# Editing a minibinder against an IclR helix-turn-helix domain-containing protein

The starting design is a 65-residue minibinder that rests its second and third helices against the target, an IclR helix-turn-helix domain-containing protein. All structures and effects on binding here are computed by a model, not measured.

Target: MSTETPDPLVRMAITPVLRAAAQRGACITYRDLASEAGIEAPHSIHRTTLALEAMMRDDHAAGRPLLAALAISKRGIPAPGFFQLLRELGRYDGPDEGAEAERHHARELDAALAHWGQPDA

Starting design: MSAAERRRRVVEKYRRVRELAKEKGVSANFLRIMRLMLERGKKNEAALREFEAELDDIERYLRAQ

Backbone model:
């Protein structure tokens, strides 16, 4: 659990990139997300991850699918912090990796694509 | 409140937060993105309301710097 306050400018910058990815029906890596959003060094991926976590809390509280589910590692699954936060939010009770994590991420991603992939979402 | 009144309120807030951001040394890239989000909000009422909430968060963050 991070003790740093997420930067709302970073969150503002990554949100349209994620929405565009959803409209294309595609995931985006953390690196490409940070790069496309113009998040400058240092610690660009870390700062991007903090903003993604803030988005997850807000979407969850609003009953919306998690836009952050579109962000993945180069291995094609979200980083362990995604699953750790899902457990904190009561959305998932399994491990950070493996088949169970992959199946759960697929469900979160399907919901996110269905909602956020619409032009007026 | 009318859509036009809301748009005017958000534009005024945007200008204030933009000047604060410049004062606090926010990068040209983030300033450009703030303007793009305003323009998106002019075309979409839901986006405008989201942008206003984002401006409130940004202003609060910058004033705490």
């Amino acid at each position: 659990m991070s003790t740093e306050t997420p930067d709302p400018l970073v969150r503002m910058a990554i949100t349209p990139v994620l929405r565009a990815a959803a409209q294309r029906g595609a995931c985006i890596t953390y690196r490409d997300l940070a790069s496309e959003a113009g998040i400058e060094a240092p610690h660009s991926i870390h700062r991007t991850t903090l903003a993604l976590e803030a988005m997850m809390r807000d979407d969850h509280a609003a009953g919306r699918p998690l836009l952050a589910a579109l962000a993945i590692s180069k291995r094609g699954i979200p980083a362990p912090g995604f699953f750790q936060l899902l457990r904190e939010l009561g959305r998932y009770d399994g491990p950070d990796e493996g088949a169970e994590a992959e199946r759960h991420h697929a469900r979160e991603l399907d919901a996110a694509l269905a909602h956020w992939g619409q032009p007026d979402a | 409140m009318s859509a036009a009144e809301r748009r005017r309120r958000v534009v005024e807030k945007y200008r204030r937060v933009r000047e604060l951001a410049k004062e606090k040394g926010v990068s040209a890239n983030f300033l450009r993105i703030m303007r793009l989000m305003l323009e998106r909000g002019k075309k979409n009422e839901a986006a405008l309301r989201e942008f206003e909430a984002e401006l409130d968060d940004i202003e609060r963050y910058l004033r705490a710097q």

Binder helix 2 lays F30, I33, M34 and M37 along a hydrophobic strip that includes target L9, V10, M12, A13 and P16. From helix 3, I58 touches target P8, L9 and M12, and Y61 meets target D7 and P8. Binder N29 hydrogen-bonds to the backbone of target G38. Target R19 forms a salt bridge with binder E50 and also lies near binder R40.

## Candidate 1: D57→E

The D57→E variant is predicted to bind on par with the starting design. On helix 3, the aspartate only grazes target P8, while glutamate, one methylene longer, settles against it. The added contact brings no evident benefit, and the starting design remains the incumbent.

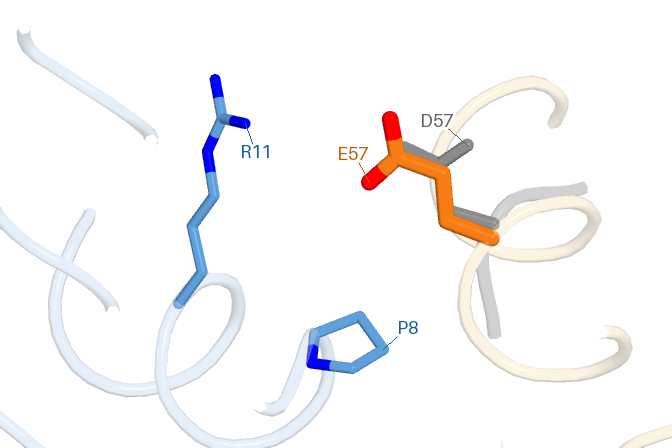
D57→E beside target P8 and R11, with the old side chain gray, the new one orange and target residues blue. Throughout, dashed lines are the polar contacts of just the one model drawn; a bond that most other predictions lack is treated as absent in the text.

## Candidate 2: L36→Q

It would seem that L36→Q leaves predicted affinity much higher. Neither leucine nor the more polar glutamine holds a steady target contact from this helix 2 position, and binder I58 loses touch with target M12. The contacts do not explain the gain. Q36 is carried forward in the new incumbent.

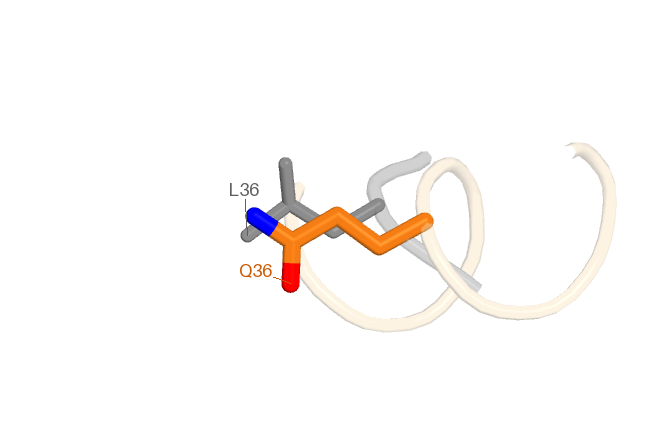
L36→Q, with no target residue near enough to be drawn.

## Candidate 3: R40→L

R40→L is worth a look, because it improves modelled binding. Arginine on helix 2 holds a positive charge near target R19, whereas leucine lies against that residue, probably replacing repulsion with nonpolar contact.

Binder Q36 now reaches target P16, binder M37 moves from target M12 to T15, and binder N44 hydrogen-bonds to the backbone of target D120. Binder F30 loses target V10, and binder E50 loses its bridge to R19. The incumbent now carries Q36 and L40.

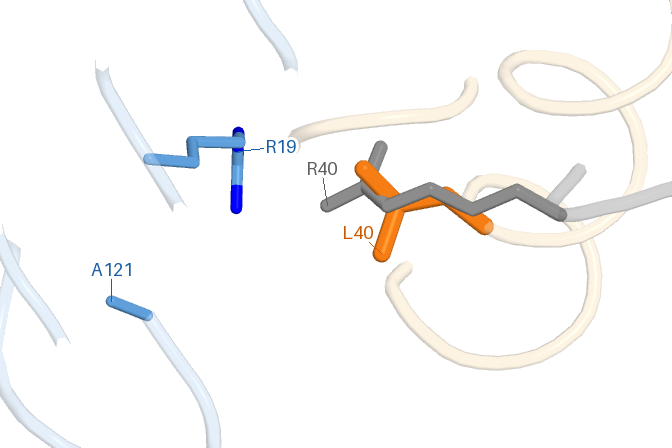
R40→L beside target R19 and A121.

## Candidate 4: F30→K

Relative to the incumbent, F30→K is predicted to strongly disfavor complex formation. The helix 2 phenylalanine covers target L9 and A13. Lysine keeps L9 and forms salt bridges with target D7 and E40, but gives up A13 and approaches the positive target R47. The new bridges apparently cannot replace a ring on this hydrophobic patch, so F30 stays.

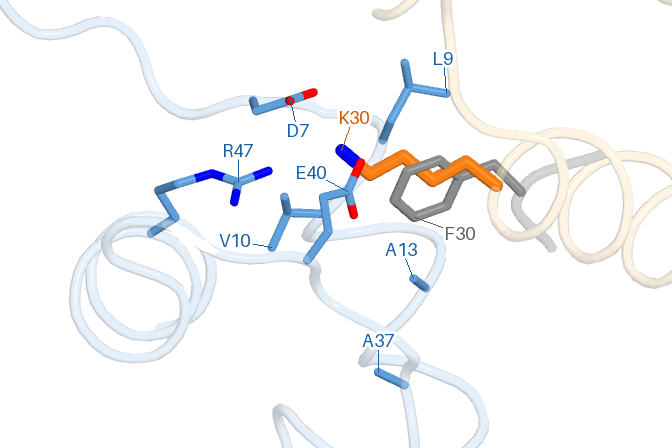
F30→K among target D7, L9, A13, E40 and R47.

## Candidate 5: Q36→R

The Q36→R variant is expected to bind far more weakly than the incumbent. Glutamine touches target P16, while arginine finds no lasting partner. Binder M37, L40 and N44 also lose target T15, R19 and D120, respectively. A long, positive side chain may unsettle this end of the interface, and the edit is dropped.

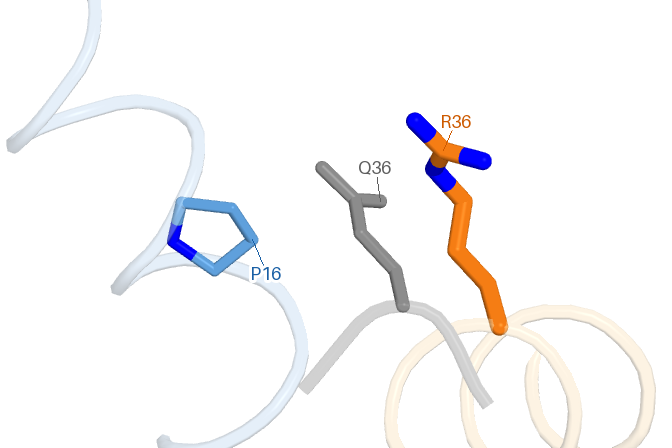
Q36→R beside target P16.

## Candidate 6: Q36→M

Q36→M appears to leave computed affinity much lower. Methionine preserves the contact with target P16, but binder M37 trades target T15 and P16 for M12, and binder L40 leaves target R19. Touching P16 is evidently not enough. Q36 stays, its neutral amide having fared better than leucine, arginine or methionine.

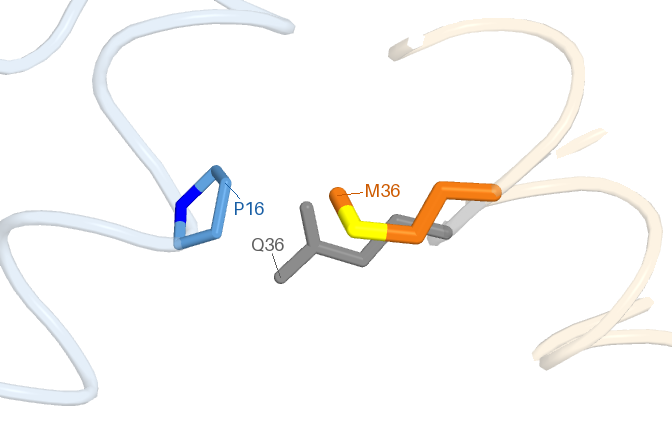
Q36→M beside target P16.

## Candidate 7: M37→Q

M37→Q merits a look, because it sharply impairs predicted binding. Methionine on helix 2 lies against target T15 and P16, whereas glutamine meets target M12 instead. Binder Q36 and L40 lose their contacts too. A polar amide probably suits this largely nonpolar surface less well than a thioether, and M37 is kept.

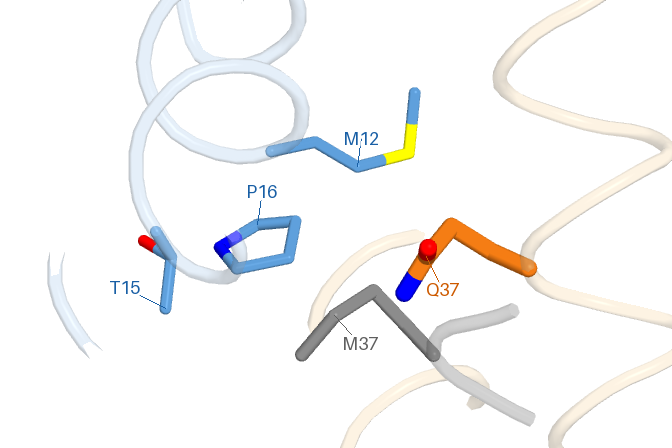
M37→Q beside target M12, T15 and P16.

## Candidate 8: Y61→R

Against the incumbent, Y61→R seems to greatly disfavor the modelled complex. The helix 3 tyrosine rests on target D7 and P8, and aromatic rings often stack well on proline. Losing that fit may be the cause, but the variant cannot be placed reliably, so its contacts are unknown. Y61 stays.

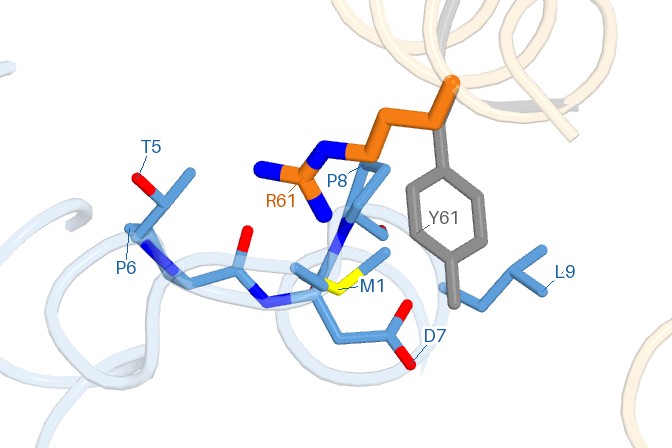
Y61→R laid onto the incumbent's pose, near target P6, D7, P8 and L9.

## Candidate 9: Q65→V

For the Q65→V variant, predicted binding is far weaker than the incumbent's. This is the binder's C-terminal residue, and neither glutamine nor valine engages the target consistently. The contacts offer no explanation, and the edit is dropped.

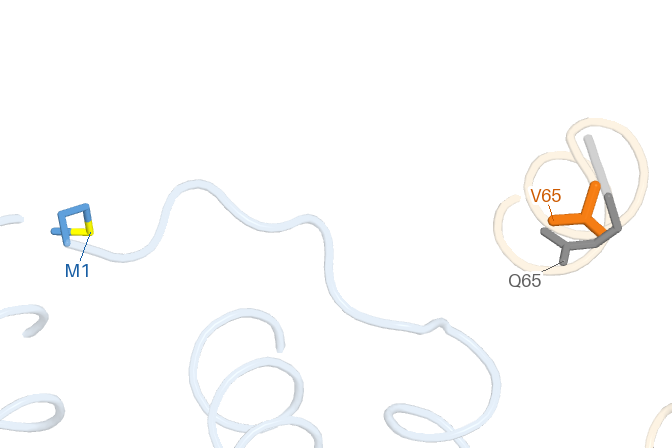
Q65→V with target M1.

## Candidate 10: D57→E

It would seem that D57→E, now made alongside Q36 and L40, leaves predicted affinity much lower. Both acids only brush target P8, yet binder Q36, M37 and L40 lose target P16, T15 and R19, respectively. An edit that is neutral in the starting design may thus disturb contacts acquired since. D57 is kept.

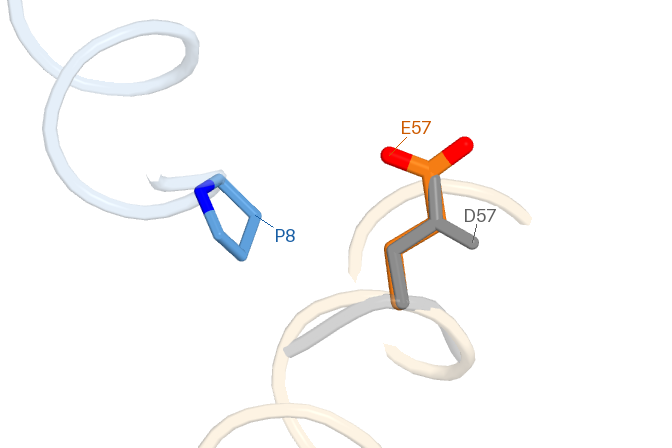
D57→E beside target P8.

## Candidate 11: A47→Q

A47→Q deserves attention, because it greatly impairs computed binding. Alanine on helix 3 skims target R19, and glutamine adds only a glancing contact with target A121. Meanwhile, binder Q36 and M37 come away from target P16, and M37 also leaves target T15. The extra bulk may alter how neighboring helix 2 sits. A47 stays.

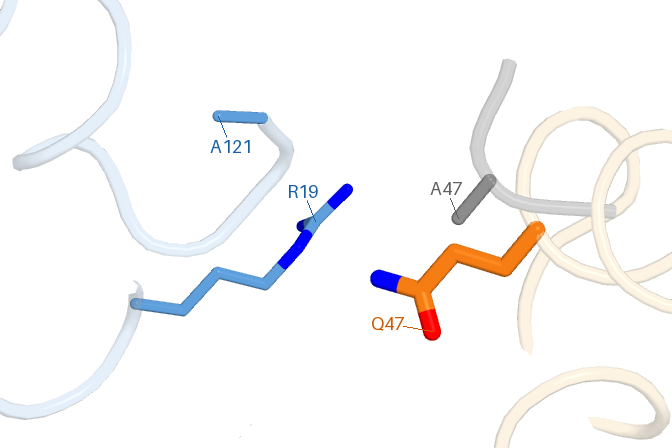
A47→Q beside target R19 and A121.

## Candidate 12: E54→D

Relative to the incumbent, E54→D seems to leave predicted complex formation about the same. Glutamate on helix 3 forms a salt bridge with target R11 and touches target M12, while the shorter aspartate scarcely reaches either. Binder N44 loses its bond to target D120, but binder I58 regains M12, perhaps compensating. The bridge looks dispensable, though the incumbent keeps E54.

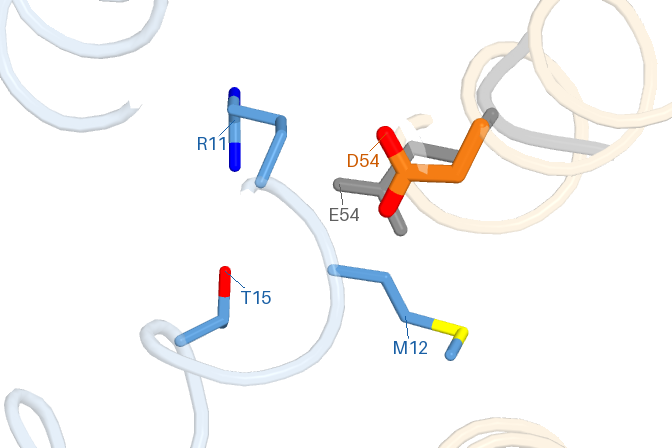
E54→D beside target R11, M12 and T15.

## Candidate 13: N29→W

The N29→W variant has weaker modelled binding than the incumbent. On helix 2, tryptophan retains asparagine's hydrogen bond to the backbone of target A37 and adds packing against target A37 and G38. These contacts do not account for the decline, although a bulky ring may be awkward at this edge. N29 stays.

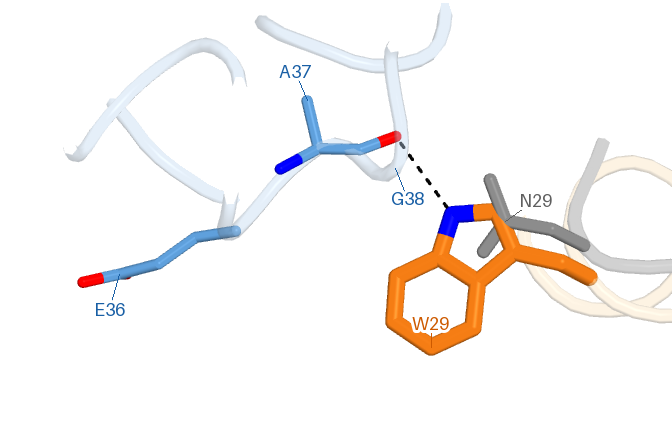
N29→W beside target E36, A37 and G38.

## Candidate 14: M37→F

M37→F appears to leave expected affinity far lower. The ring keeps target P16 but exchanges target T15 for M12, while binder M34, Q36 and L40 lose target M12, P16 and R19, respectively. Since glutamine also fares poorly, the position seems to need a side chain that is both nonpolar and flexible. M37 is kept.

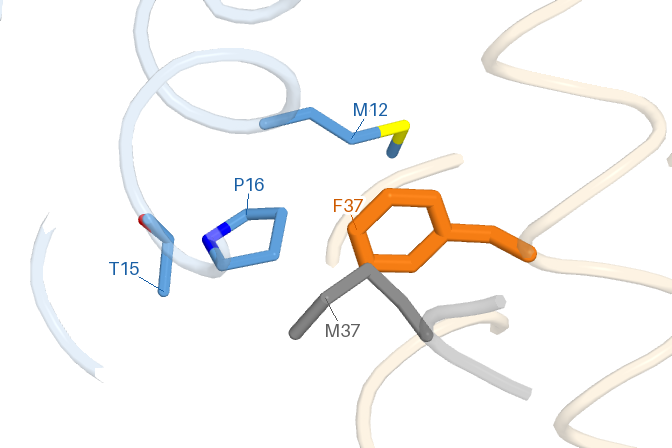
M37→F beside target M12, T15 and P16.

## Candidate 15: L40→Q

L40→Q is worth noting, because it severely impairs predicted binding. Leucine leans on target R19, whereas glutamine holds no steady contact, and the binder shifts, losing contacts with target T15 and D120. Removing the original positive charge therefore seems insufficient without leucine's nonpolar surface. L40 stays.

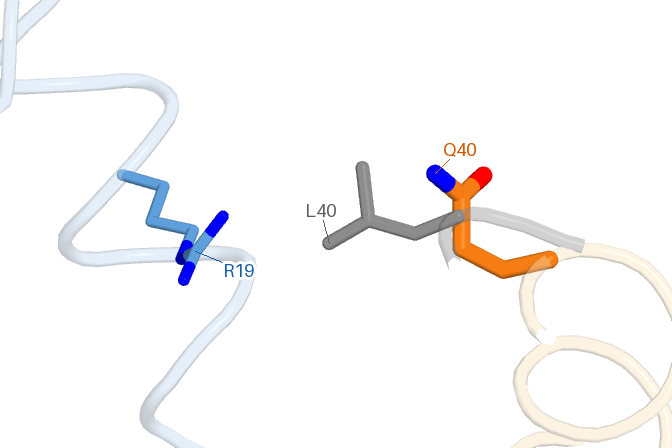
L40→Q beside target R19.

## Candidate 16: Y61→I

Compared with the incumbent, Y61→I is predicted to heavily disfavor complex formation. No dependable pose emerges to show whether isoleucine replaces tyrosine's contacts with target D7 and P8. With both a charged and an aliphatic replacement faring poorly, the tyrosine ring probably matters. Y61 is kept.

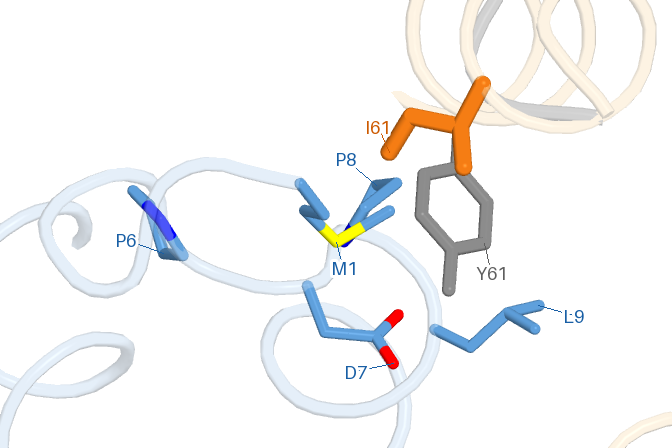
Y61→I laid onto the incumbent's pose, near target P6, D7, P8 and L9.

## Candidate 17: F30→V

The F30→V variant is computed to bind much more weakly than the incumbent. Valine still touches target L9 but loses target A13, and binder I33, Q36 and M37 each shed a contact. New contacts from binder S27, N29 and L62 do not make up the difference. As with lysine, the likely problem is the loss of a broad nonpolar surface. F30 stays.

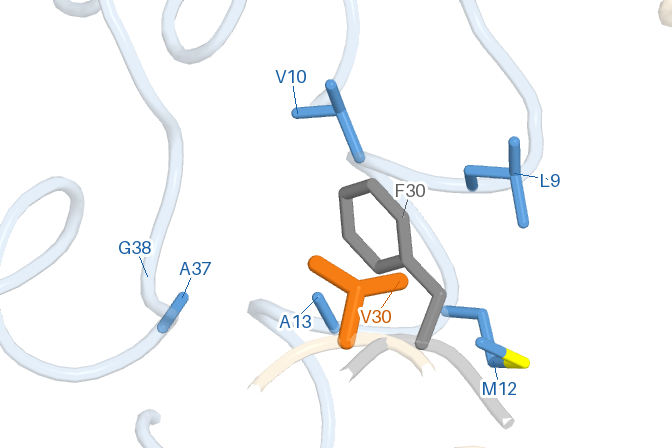
F30→V among target L9, V10, M12 and A13.

## The resulting design

The best design overall is candidate 3, which carries L36→Q and R40→L. It is predicted to bind far better than the starting design, and its interface is modelled with confidence.

Final sequence: MSAAERRRRVVEKYRRVRELAKEKGVSANFLRIMRQMLELGKKNEAALREFEAELDDIERYLRAQ

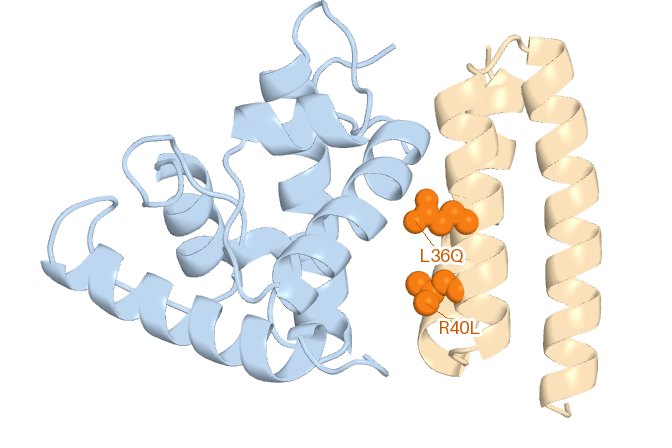
The whole final complex, with the target pale blue, the binder pale orange and the edited side chains Q36 and L40 as orange spheres.

## What this target wants from a binder

The predictions favor a mostly nonpolar face along the target helix from P8 to R19. On the binder, that means tyrosine at 61 against target D7 and P8, phenylalanine at 30 across target L9 and A13, flexible methionine at 37 on target T15 and P16, and leucine at 40 against target R19. Binder V26, I33, M34 and I58 complete this face, though no edit tests them.

Around the binder's rim, the predictions favor glutamine at 36, a small alanine at 47 and asparagine over tryptophan at 29. They also favor keeping D57 and Q65, for less clear reasons. Binder N44 bonds to the backbone of target D120 and A121, and binder E50 pairs with target R11 and R64, while position 54 accepts either acid.

The changes to avoid are replacing the rings at binder 30 and 61, putting a positive charge at 36 or 40, and placing a polar amide at 37 or 40. Added contacts alone are a poor guide: many candidates with weaker predicted binding gain a contact with target M12 while loosening helix 2 from target T15, P16 or R19.